Q: The target is a LysR substrate-binding domain-containing protein from Campylobacterota, and the binder is a 69-residue minibinder.

Target sequence: MSLEQEKRFRIGASHTIGSYVLPGEVIDTLHREVDQKIKLTIAPCDEIVEALTSDKLDLGFIEFPVMDENLCFTEWMHDEMVLCSKKQLPSFLGERDLNHCRLICREKEALERQFIENFLEDEGLFSYDFAAIREMDNPTAIIQSIKWSKPHAEITSVAIVSKLSIEYELKYNDLHASMIHGKPLMRTFYVVYKESLLERFDLASLKLASCAVVG

Starting design: RRELAKFSLAAYRIYQKLKAGNEPAEKLIKAIIEELGLDEFTIESLKNLKNFQKFALQVYKKFFKKEER

Predicted complex (target, then binder):
Amino acid sequence: MSLEQEKRFRIGASHTIGSYVLPGEVIDTLHREVDQKIKLTIAPCDEIVEALTSDKLDLGFIEFPVMDENLCFTEWMHDEMVLCSKKQLPSFLGERDLNHCRLICREKEALERQFIENFLEDEGLFSYDFAAIREMDNPTAIIQSIKWSKPHAEITSVAIVSKLSIEYELKYNDLHASMIHGKPLMRTFYVVYKESLLERFDLASLKLASCAVVG
Amino acid sequence: RRELAKFSLAAYRIYQKLKAGNEPAEKLIKAIIEELGLDEFTIESLKNLKNFQKFALQVYKKFFKKEER
Repeated sequence: MSLEQEKRFRIGASHTIGSYVLPGEVIDTLHREVDQKIKLTIAPCDEIVEALTSDKLDLGFIEFPVMDENLCFTEWMHDEMVLCSKKQLPSFLGERDLNHCRLICREKEALERQFIENFLEDEGLFSYDFAAIREMDNPTAIIQSIKWSKPHAEITSVAIVSKLSIEYELKYNDLHASMIHGKPLMRTFYVVYKESLLERFDLASLKLASCAVVG
Repeated sequence: RRELAKFSLAAYRIYQKLKAGNEPAEKLIKAIIEELGLDEFTIESLKNLKNFQKFALQVYKKFFKKEER
């Protein structure tokens, strides 16, 4: 009996991927292919990269490719982010619409916050174009804040979130999605690993290169 | 660590513009290559993520002076 049969296969994932994408079919597939117990840890992208470099993780899933010269980054899936609201808003929003919205967003230190601000800046928009800003350090708390907001409030609470994280709510019209200036906000999810992982597995065997991604 | 992460996001933004053929991004990259003597990189080679990350790490080391990981 080798020691590897007692080891867990250690997966790190960002909050969105670890909470809304990996649980279920992806984890089950990885378990079958690796033939080891799976441990999933959710952490910020920079912590996942650090943990991979220090051999505290075997495989990582991130949406912001924090650089490291010793790691491989492979494109896996595309993710669309949308402006989410409890009440239905116009499908396309401009500056004047945002002036009546409270943006609920991550803290300034989060890479997701910076990613969203970069998109807004490219569109000539800034945080002060919203009527108010509220910070929360957890993407699920942000979604819940929108879900339980008062639909008839004078200031509409909104957030820019992964469409994957609200699929159920969109399907049942519990939440609604809009696009700023009709522009899709797209990002890529990456699989991250040390090159040595490929000596034991290839990504196709793990079904990570063949996930149903349409980009 | 946070500083490299923030640099990475900024670099990734430029990479996406480079892949899209954005001329200001190309001019910026060419200027950096010349200034730092990074002649092993070309605009075409930098439209590959791995090559771009290698390039960006060298830039980080030279101008922002933190030990890379």

How does this design sit?

A: Binder helices 1 and 4 flank a target loop carrying Pro65, Val66 and Met67. Helix 1 also reaches the target's helical Leu111 and Asn118, while helix 4 meets its strand residues Phe73 and Tyr190. All structures and binding changes here are computed predictions, not observations. Each trial is compared with the reference, the best design so far.

Q: What does Y12E, in binder helix 1, do?

A: It is predicted to be beneficial, and becomes the reference. Like the tyrosine, Glu12 lies against the target's Pro65 and Tyr190 and hydrogen-bonds to the latter. Binder Gln16 gains a hydrogen bond to Tyr190 and Leu49 reaches target Phe73, though binder Arg13 loses some polar contacts. The smaller side chain may let its neighbours settle closer.

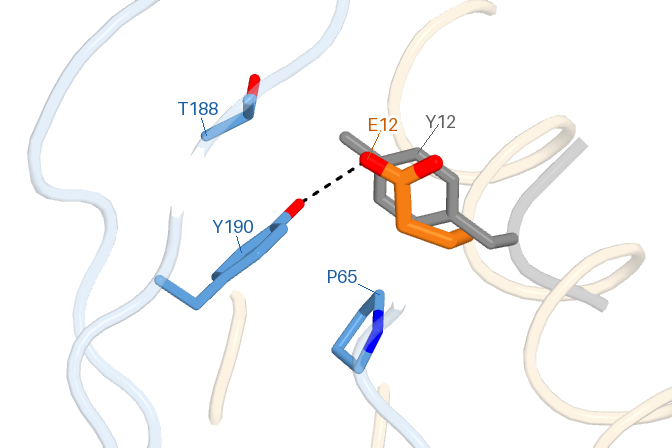
Y12E beside target Pro65, Thr188 and Tyr190, with the old side chain gray, the new one orange and target residues blue. Each close-up shows one of several predicted models, with close polar atoms joined by dashes; the text counts only contacts that most of the models share.

Q: And E12V at the same position?

A: The prediction is neutral, so Glu12 stays. Valine keeps contact with the target's Pro65 but loses Tyr190, while binder Gln53 gains a hydrogen bond to the backbone of target Asp68. The bond from position 12 to Tyr190 therefore seems dispensable, or at least replaceable.

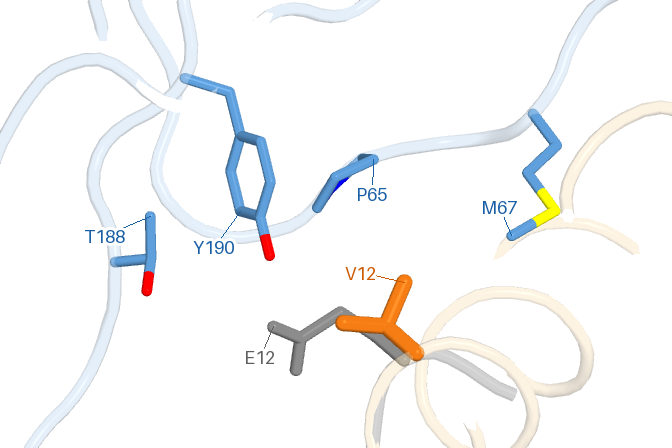
E12V with target Pro65, Met67, Thr188 and Tyr190.

Q: How does Y15K/L49M/A56V fare, across both helices?

A: This set is predicted to be strongly deleterious. Binder Lys15 turns a hydrogen bond with target Glu75 into a salt bridge, Met49 still meets target Phe73 and Tyr190, and Val56 still meets target Met67. Binder Gln16 loses its bond to Tyr190, but the largely preserved contacts explain little, and no single mutation can be blamed.

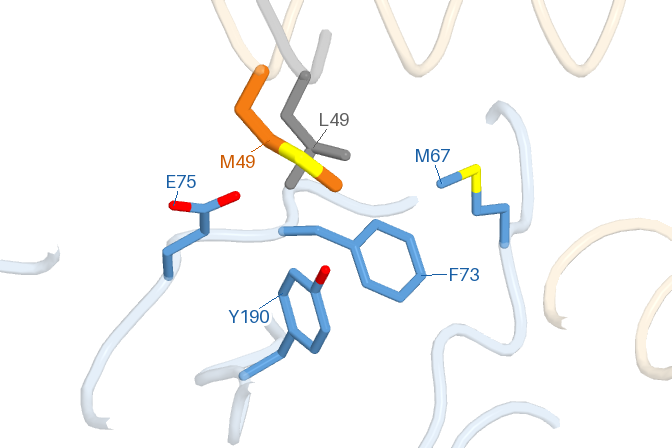
L49M with target Met67, Phe73, Glu75 and Tyr190.

Q: What about L49F, in helix 4?

A: L49F is predicted to be beneficial and is carried forward. The leucine touches the target's Phe73 and Tyr190; phenylalanine keeps both and extends to Pro65 and Met67. Its broad, nonpolar ring plausibly fills the space between target strands and loop more completely. Binder Phe52 also gains contact with Met67, and binder Gln16 bonds to target Thr188.

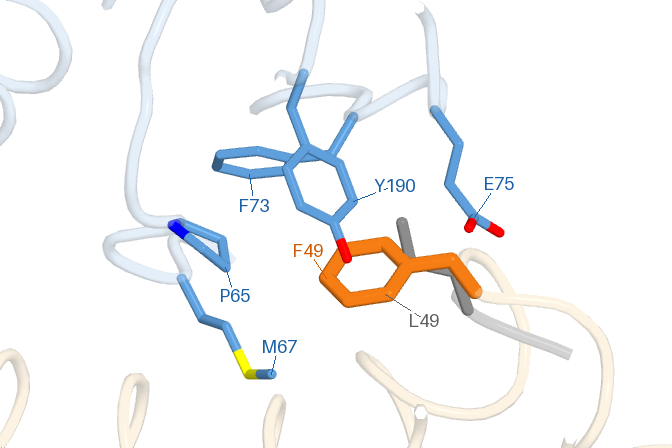
L49F among target Pro65, Met67, Phe73 and Tyr190.

Q: What happens with F49Y?

A: A strongly deleterious effect is predicted. Tyrosine keeps the target's Phe73 and Tyr190, but gives up Pro65 and Met67 and touches Glu75 instead. Binder Ala5 and Ser8 also lose target Val66. The added hydroxyl probably fits poorly in this nonpolar space and displaces the ring, so Phe49 stays.

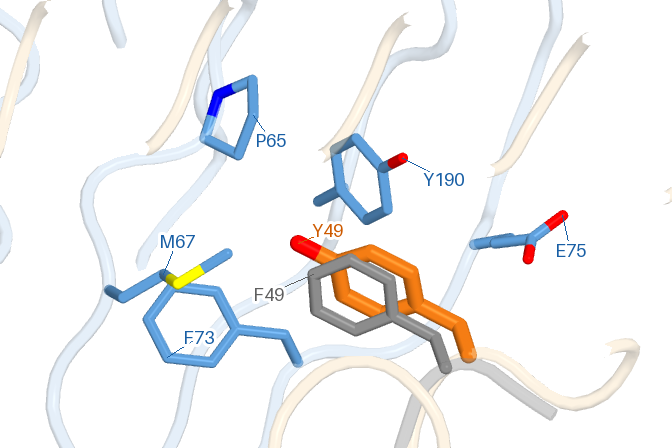
F49Y among target Pro65, Met67, Phe73, Glu75 and Tyr190.

Q: Where does K6P/R13T/K19R, all in helix 1, lead?

A: The combination is predicted to be deleterious. Binder Pro6 only grazes target Gln114, where the lysine rested. Thr13 loses the arginine's contact with target Asn118 and salt bridge to Asp122, while Arg19 preserves the bridge to target Glu75. The lost bridge or proline's strain on the helix could be responsible; this trial cannot separate them.

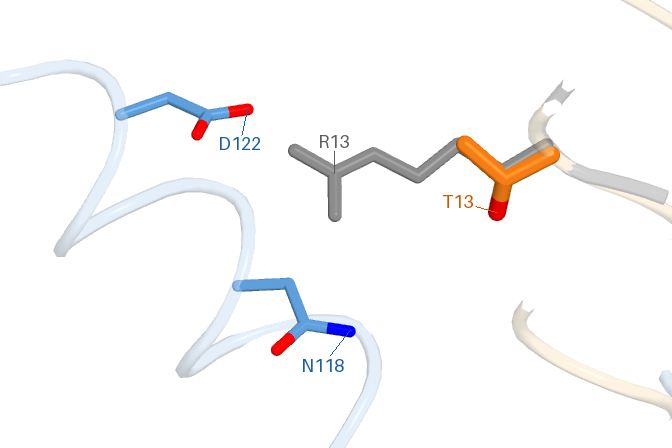
R13T with target Asn118 and Asp122.

Q: How about L57K, in helix 4?

A: It is predicted to be deleterious. The leucine lies against the target's Met67 and Glu69. Lysine keeps Met67 and bonds to the Asp68 backbone, but forms no salt bridge with this acidic loop. Binder Ser8, Phe49 and Phe52 lose their side-on contact with Met67, suggesting that leucine better supports the nonpolar cluster around it.

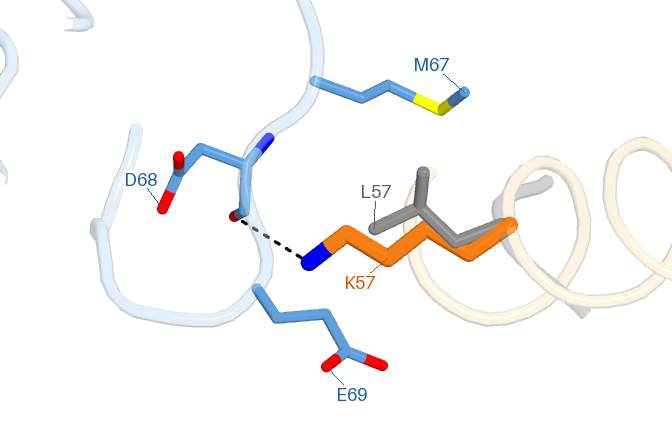
L57K with target Met67, Asp68 and Glu69.

Q: What comes of S8T, in helix 1?

A: The model predicts it to be strongly deleterious. Binder Ser8 nestles against target Val66 and Met67 and hydrogen-bonds to the Met67 backbone. Threonine touches Pro65 and Met67 but loses Val66 and that bond, and binder Ala5 loses Val66 too. There is probably too little room for the extra methyl group so near the target backbone.

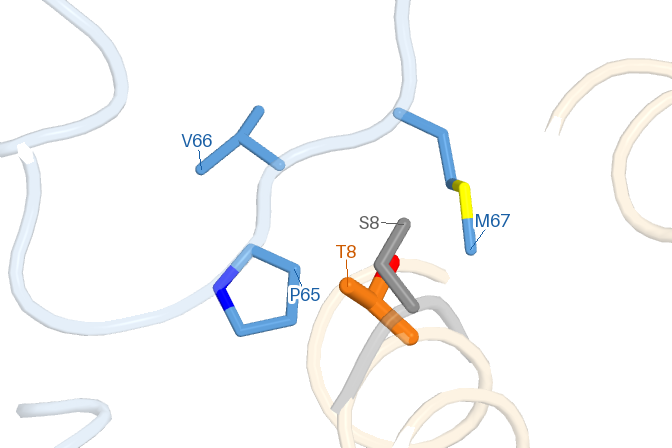
S8T with target Pro65, Val66 and Met67.

Q: And replacing lysines with K6Y/K50N/K65E?

A: Together these are predicted to be beneficial, and all enter the reference. Binder Tyr6 trades the lysine's contact with target Gln114 for Leu111 and a hydrogen bond to the Glu109 backbone. Where Lys50 had no lasting contact, Asn50 meets target Cys72 and Phe73 and bonds to the Phe73 backbone. Binder position 65 stays off the interface. The new backbone bonds are plausible contributors, but neither is tested alone.

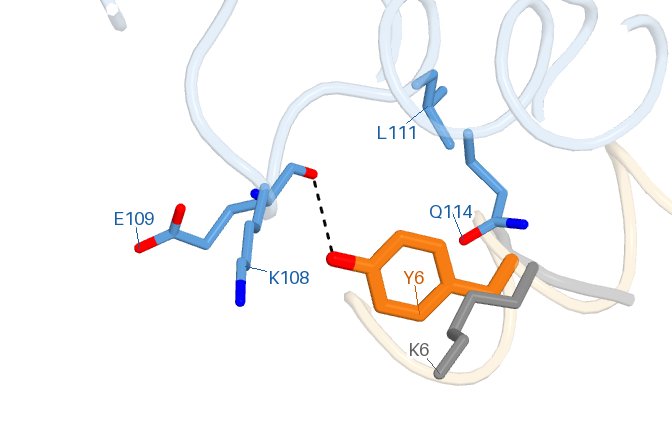
K6Y with target Lys108, Glu109, Leu111 and Gln114.

Q: What does F52I do in helix 4?

A: This mutation is predicted to be strongly deleterious. Binder Phe52 rests against target Met67, whereas isoleucine makes no lasting contact with the target. Binder Ala11 also loses Met67, and Gln16 loses its bonds to target Thr188 and Tyr190. Hydrophobicity alone seems insufficient: the ring's reach and shape may help seat both helices.

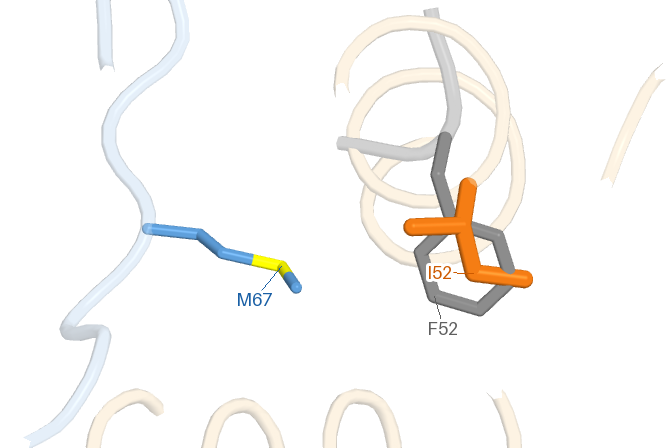
F52I with target Met67.

Q: How does R2M, near the binder's N-terminus, compare?

A: It is predicted to be neutral and is not kept. The arginine only brushes target Glu109, and methionine just as lightly brushes Asp46 and Glu109. Despite these acidic neighbours, the positive charge apparently contributes little at this edge of the interface.

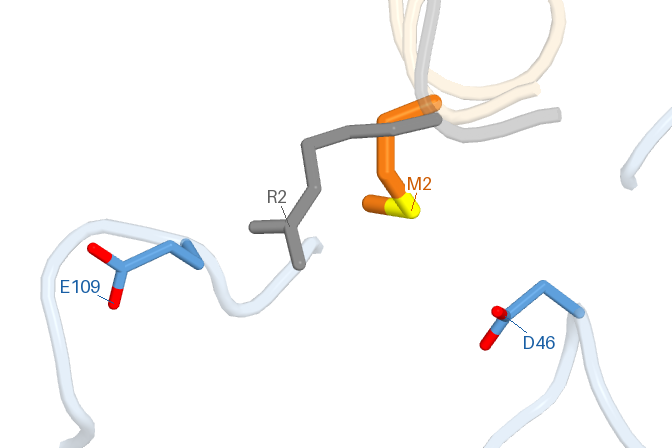
R2M with target Asp46 and Glu109.

Q: What about R1L/L4M/F52H?

A: The predicted result is strongly deleterious. Binder Leu1 loses the arginine's faint contact with target Glu50, and Met4 engages target Met67 more than leucine does. His52, smaller and more polar than phenylalanine, loses Met67. That echoes F52I and makes position 52 a likely cause, although the other mutations may contribute.

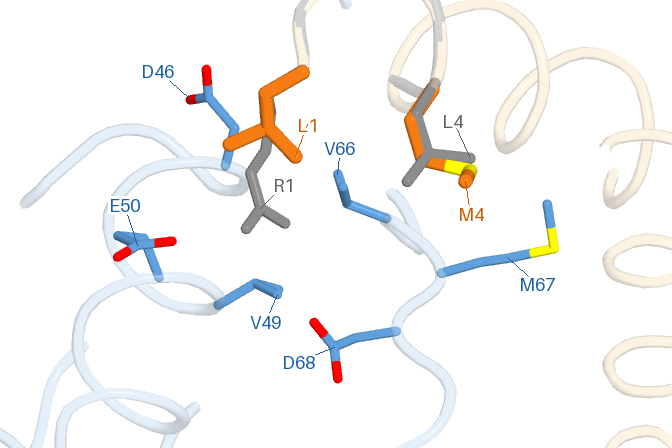
R1L/L4M with target Asp46, Glu50, Val66 and Met67.

Q: What is the effect of A5F, in helix 1?

A: A5F is predicted to be deleterious. Phenylalanine keeps the alanine's contacts with target Val66 and Leu111 and adds Asp46. However, binder Tyr6 loses its bond to the target's Glu109 backbone, and binder Ser8 and Ala11 lose Val66 and Met67, respectively. The bulky ring may prop the helix away from the surface.

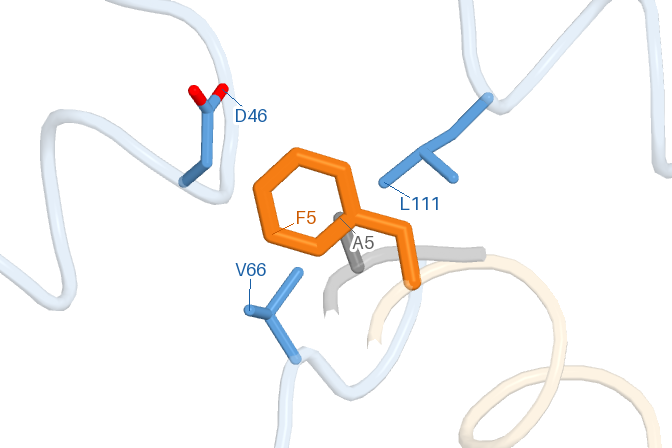
A5F with target Asp46, Val66 and Leu111.

Q: And K61R, in helix 4?

A: This swap is predicted to be neutral, leaving the reference unchanged. Both lysine and arginine form a salt bridge with target Glu69, so either long, positive side chain appears to serve.

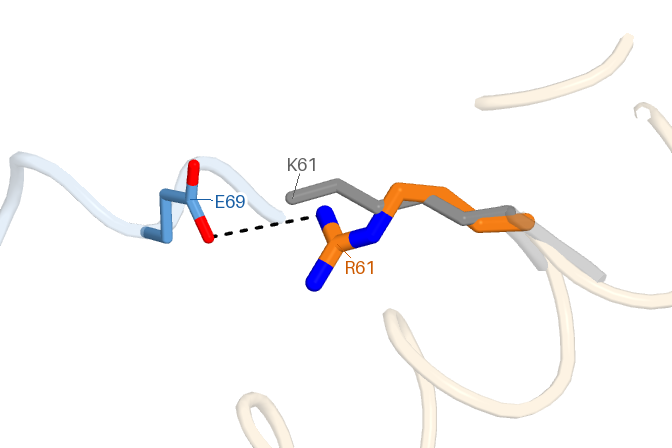
K61R with target Glu69.

Q: How does A5Q/Q53Y/L57M turn out?

A: It is predicted to be strongly deleterious. Binder Gln5 only skims target Val66 and Leu111, where alanine sits snugly. Tyr53 keeps target Met67, Phe73 and the backbone bond to Asp68, but exchanges the bond to Leu71 for one to Glu69. Met57 retains Met67 while losing Asp68 and Glu69. A looser fit at positions 5 and 57 is plausible, but the individual effects are unresolved.

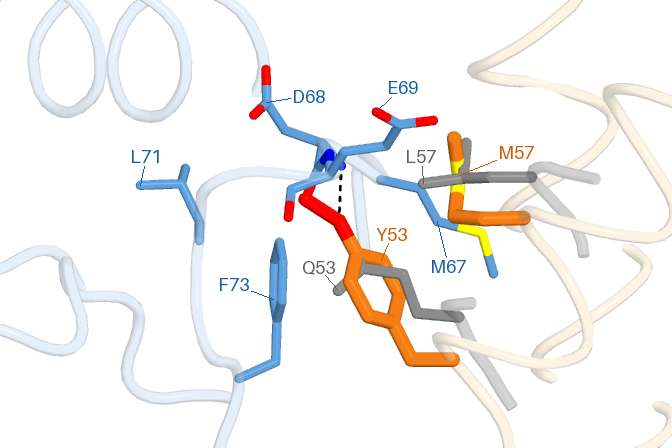
Q53Y/L57M with target Met67, Asp68, Glu69, Leu71 and Phe73.

Q: What follows from R1N/L4H/E12Y?

A: The prediction for this group is deleterious. Binder Asn1 stays marginal at target Glu50, His4 gains a bond to the target's Met67 backbone, and Tyr12 makes the same contacts as glutamate. Binder Ala5 loses target Val66, and Tyr15 loses its bond to target Glu75. The result agrees with the earlier preference for glutamate over tyrosine, without isolating it.

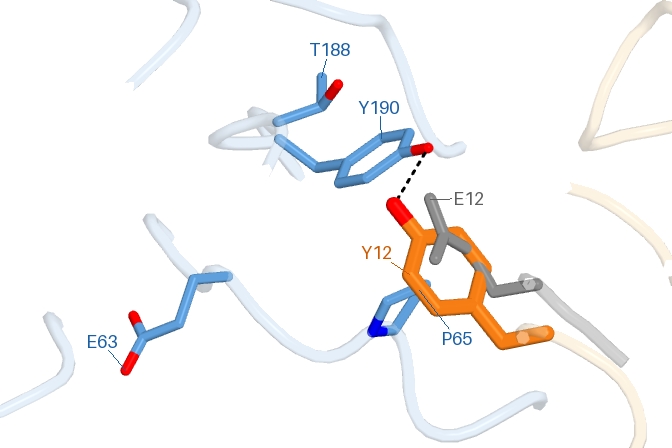
E12Y with target Glu63, Pro65, Thr188 and Tyr190.

Q: And R1N/Q53K/A56E?

A: These mutations are predicted to be strongly deleterious together. Binder Asn1 has no lasting contact. Lys53 keeps target Phe73 and bonds to the Pro65 backbone, but loses Met67 and the glutamine's backbone bonds to Asp68 and Leu71. Glu56 puts a charge against target Met67. Lysine cannot both donate and accept hydrogen bonds as glutamine does, and charges probably suit this nonpolar patch poorly, though neither change is isolated.

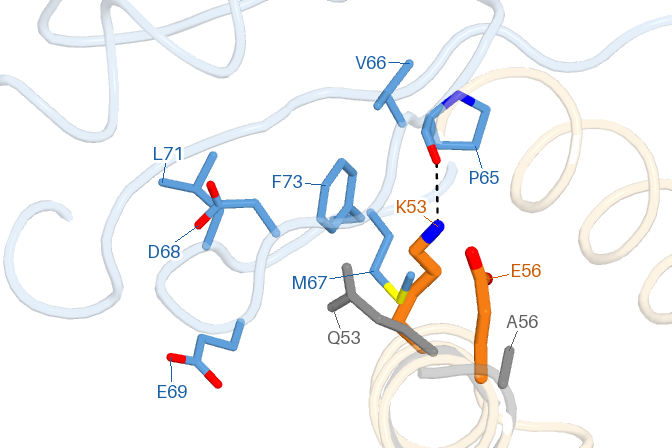
Q53K/A56E with target Pro65, Met67, Asp68, Leu71 and Phe73.

Q: Which design is best overall?

A: The one carrying K6Y/Y12E/L49F/K50N/K65E. It is predicted to be far better than the start, with a confidently modelled interface.

Final design: RRELAYFSLAAERIYQKLKAGNEPAEKLIKAIIEELGLDEFTIESLKNFNNFQKFALQVYKKFFEKEER

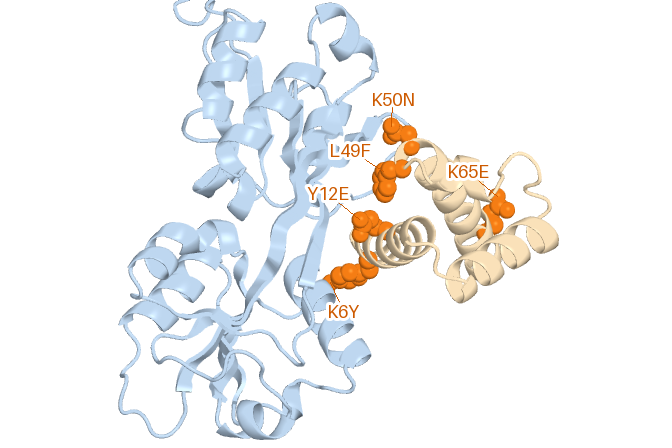
The final complex, with the target pale blue, the binder pale orange and side chains that differ from the start as orange spheres.

Q: What does this target want from a binder?

A: The predictions favor a close, mostly nonpolar fit around the target's Met67. On the binder, that means phenylalanine at 49 and 52 and leucine at 57, with small Ala5 and Ser8 against the target loop and the serine bonding to its backbone. Position 12 does better with glutamate than tyrosine, and valine does about as well.

Around this core, the favored design reaches the target backbone through Tyr6, Asn50 and Gln53, though their separate contributions are unknown. Binder Gln16 bonds to target Thr188 and Tyr190, while binder Arg13, Lys19 and either lysine or arginine at 61 pair with target Asp122, Glu75 and Glu69, respectively.

The predictions argue against extra bulk at binder positions 5 and 8, a hydroxyl on the ring at 49, losing the phenyl ring at 52, and lysine at 57. More tentatively, they disfavor charges at 53 and 56, beside the target's Met67.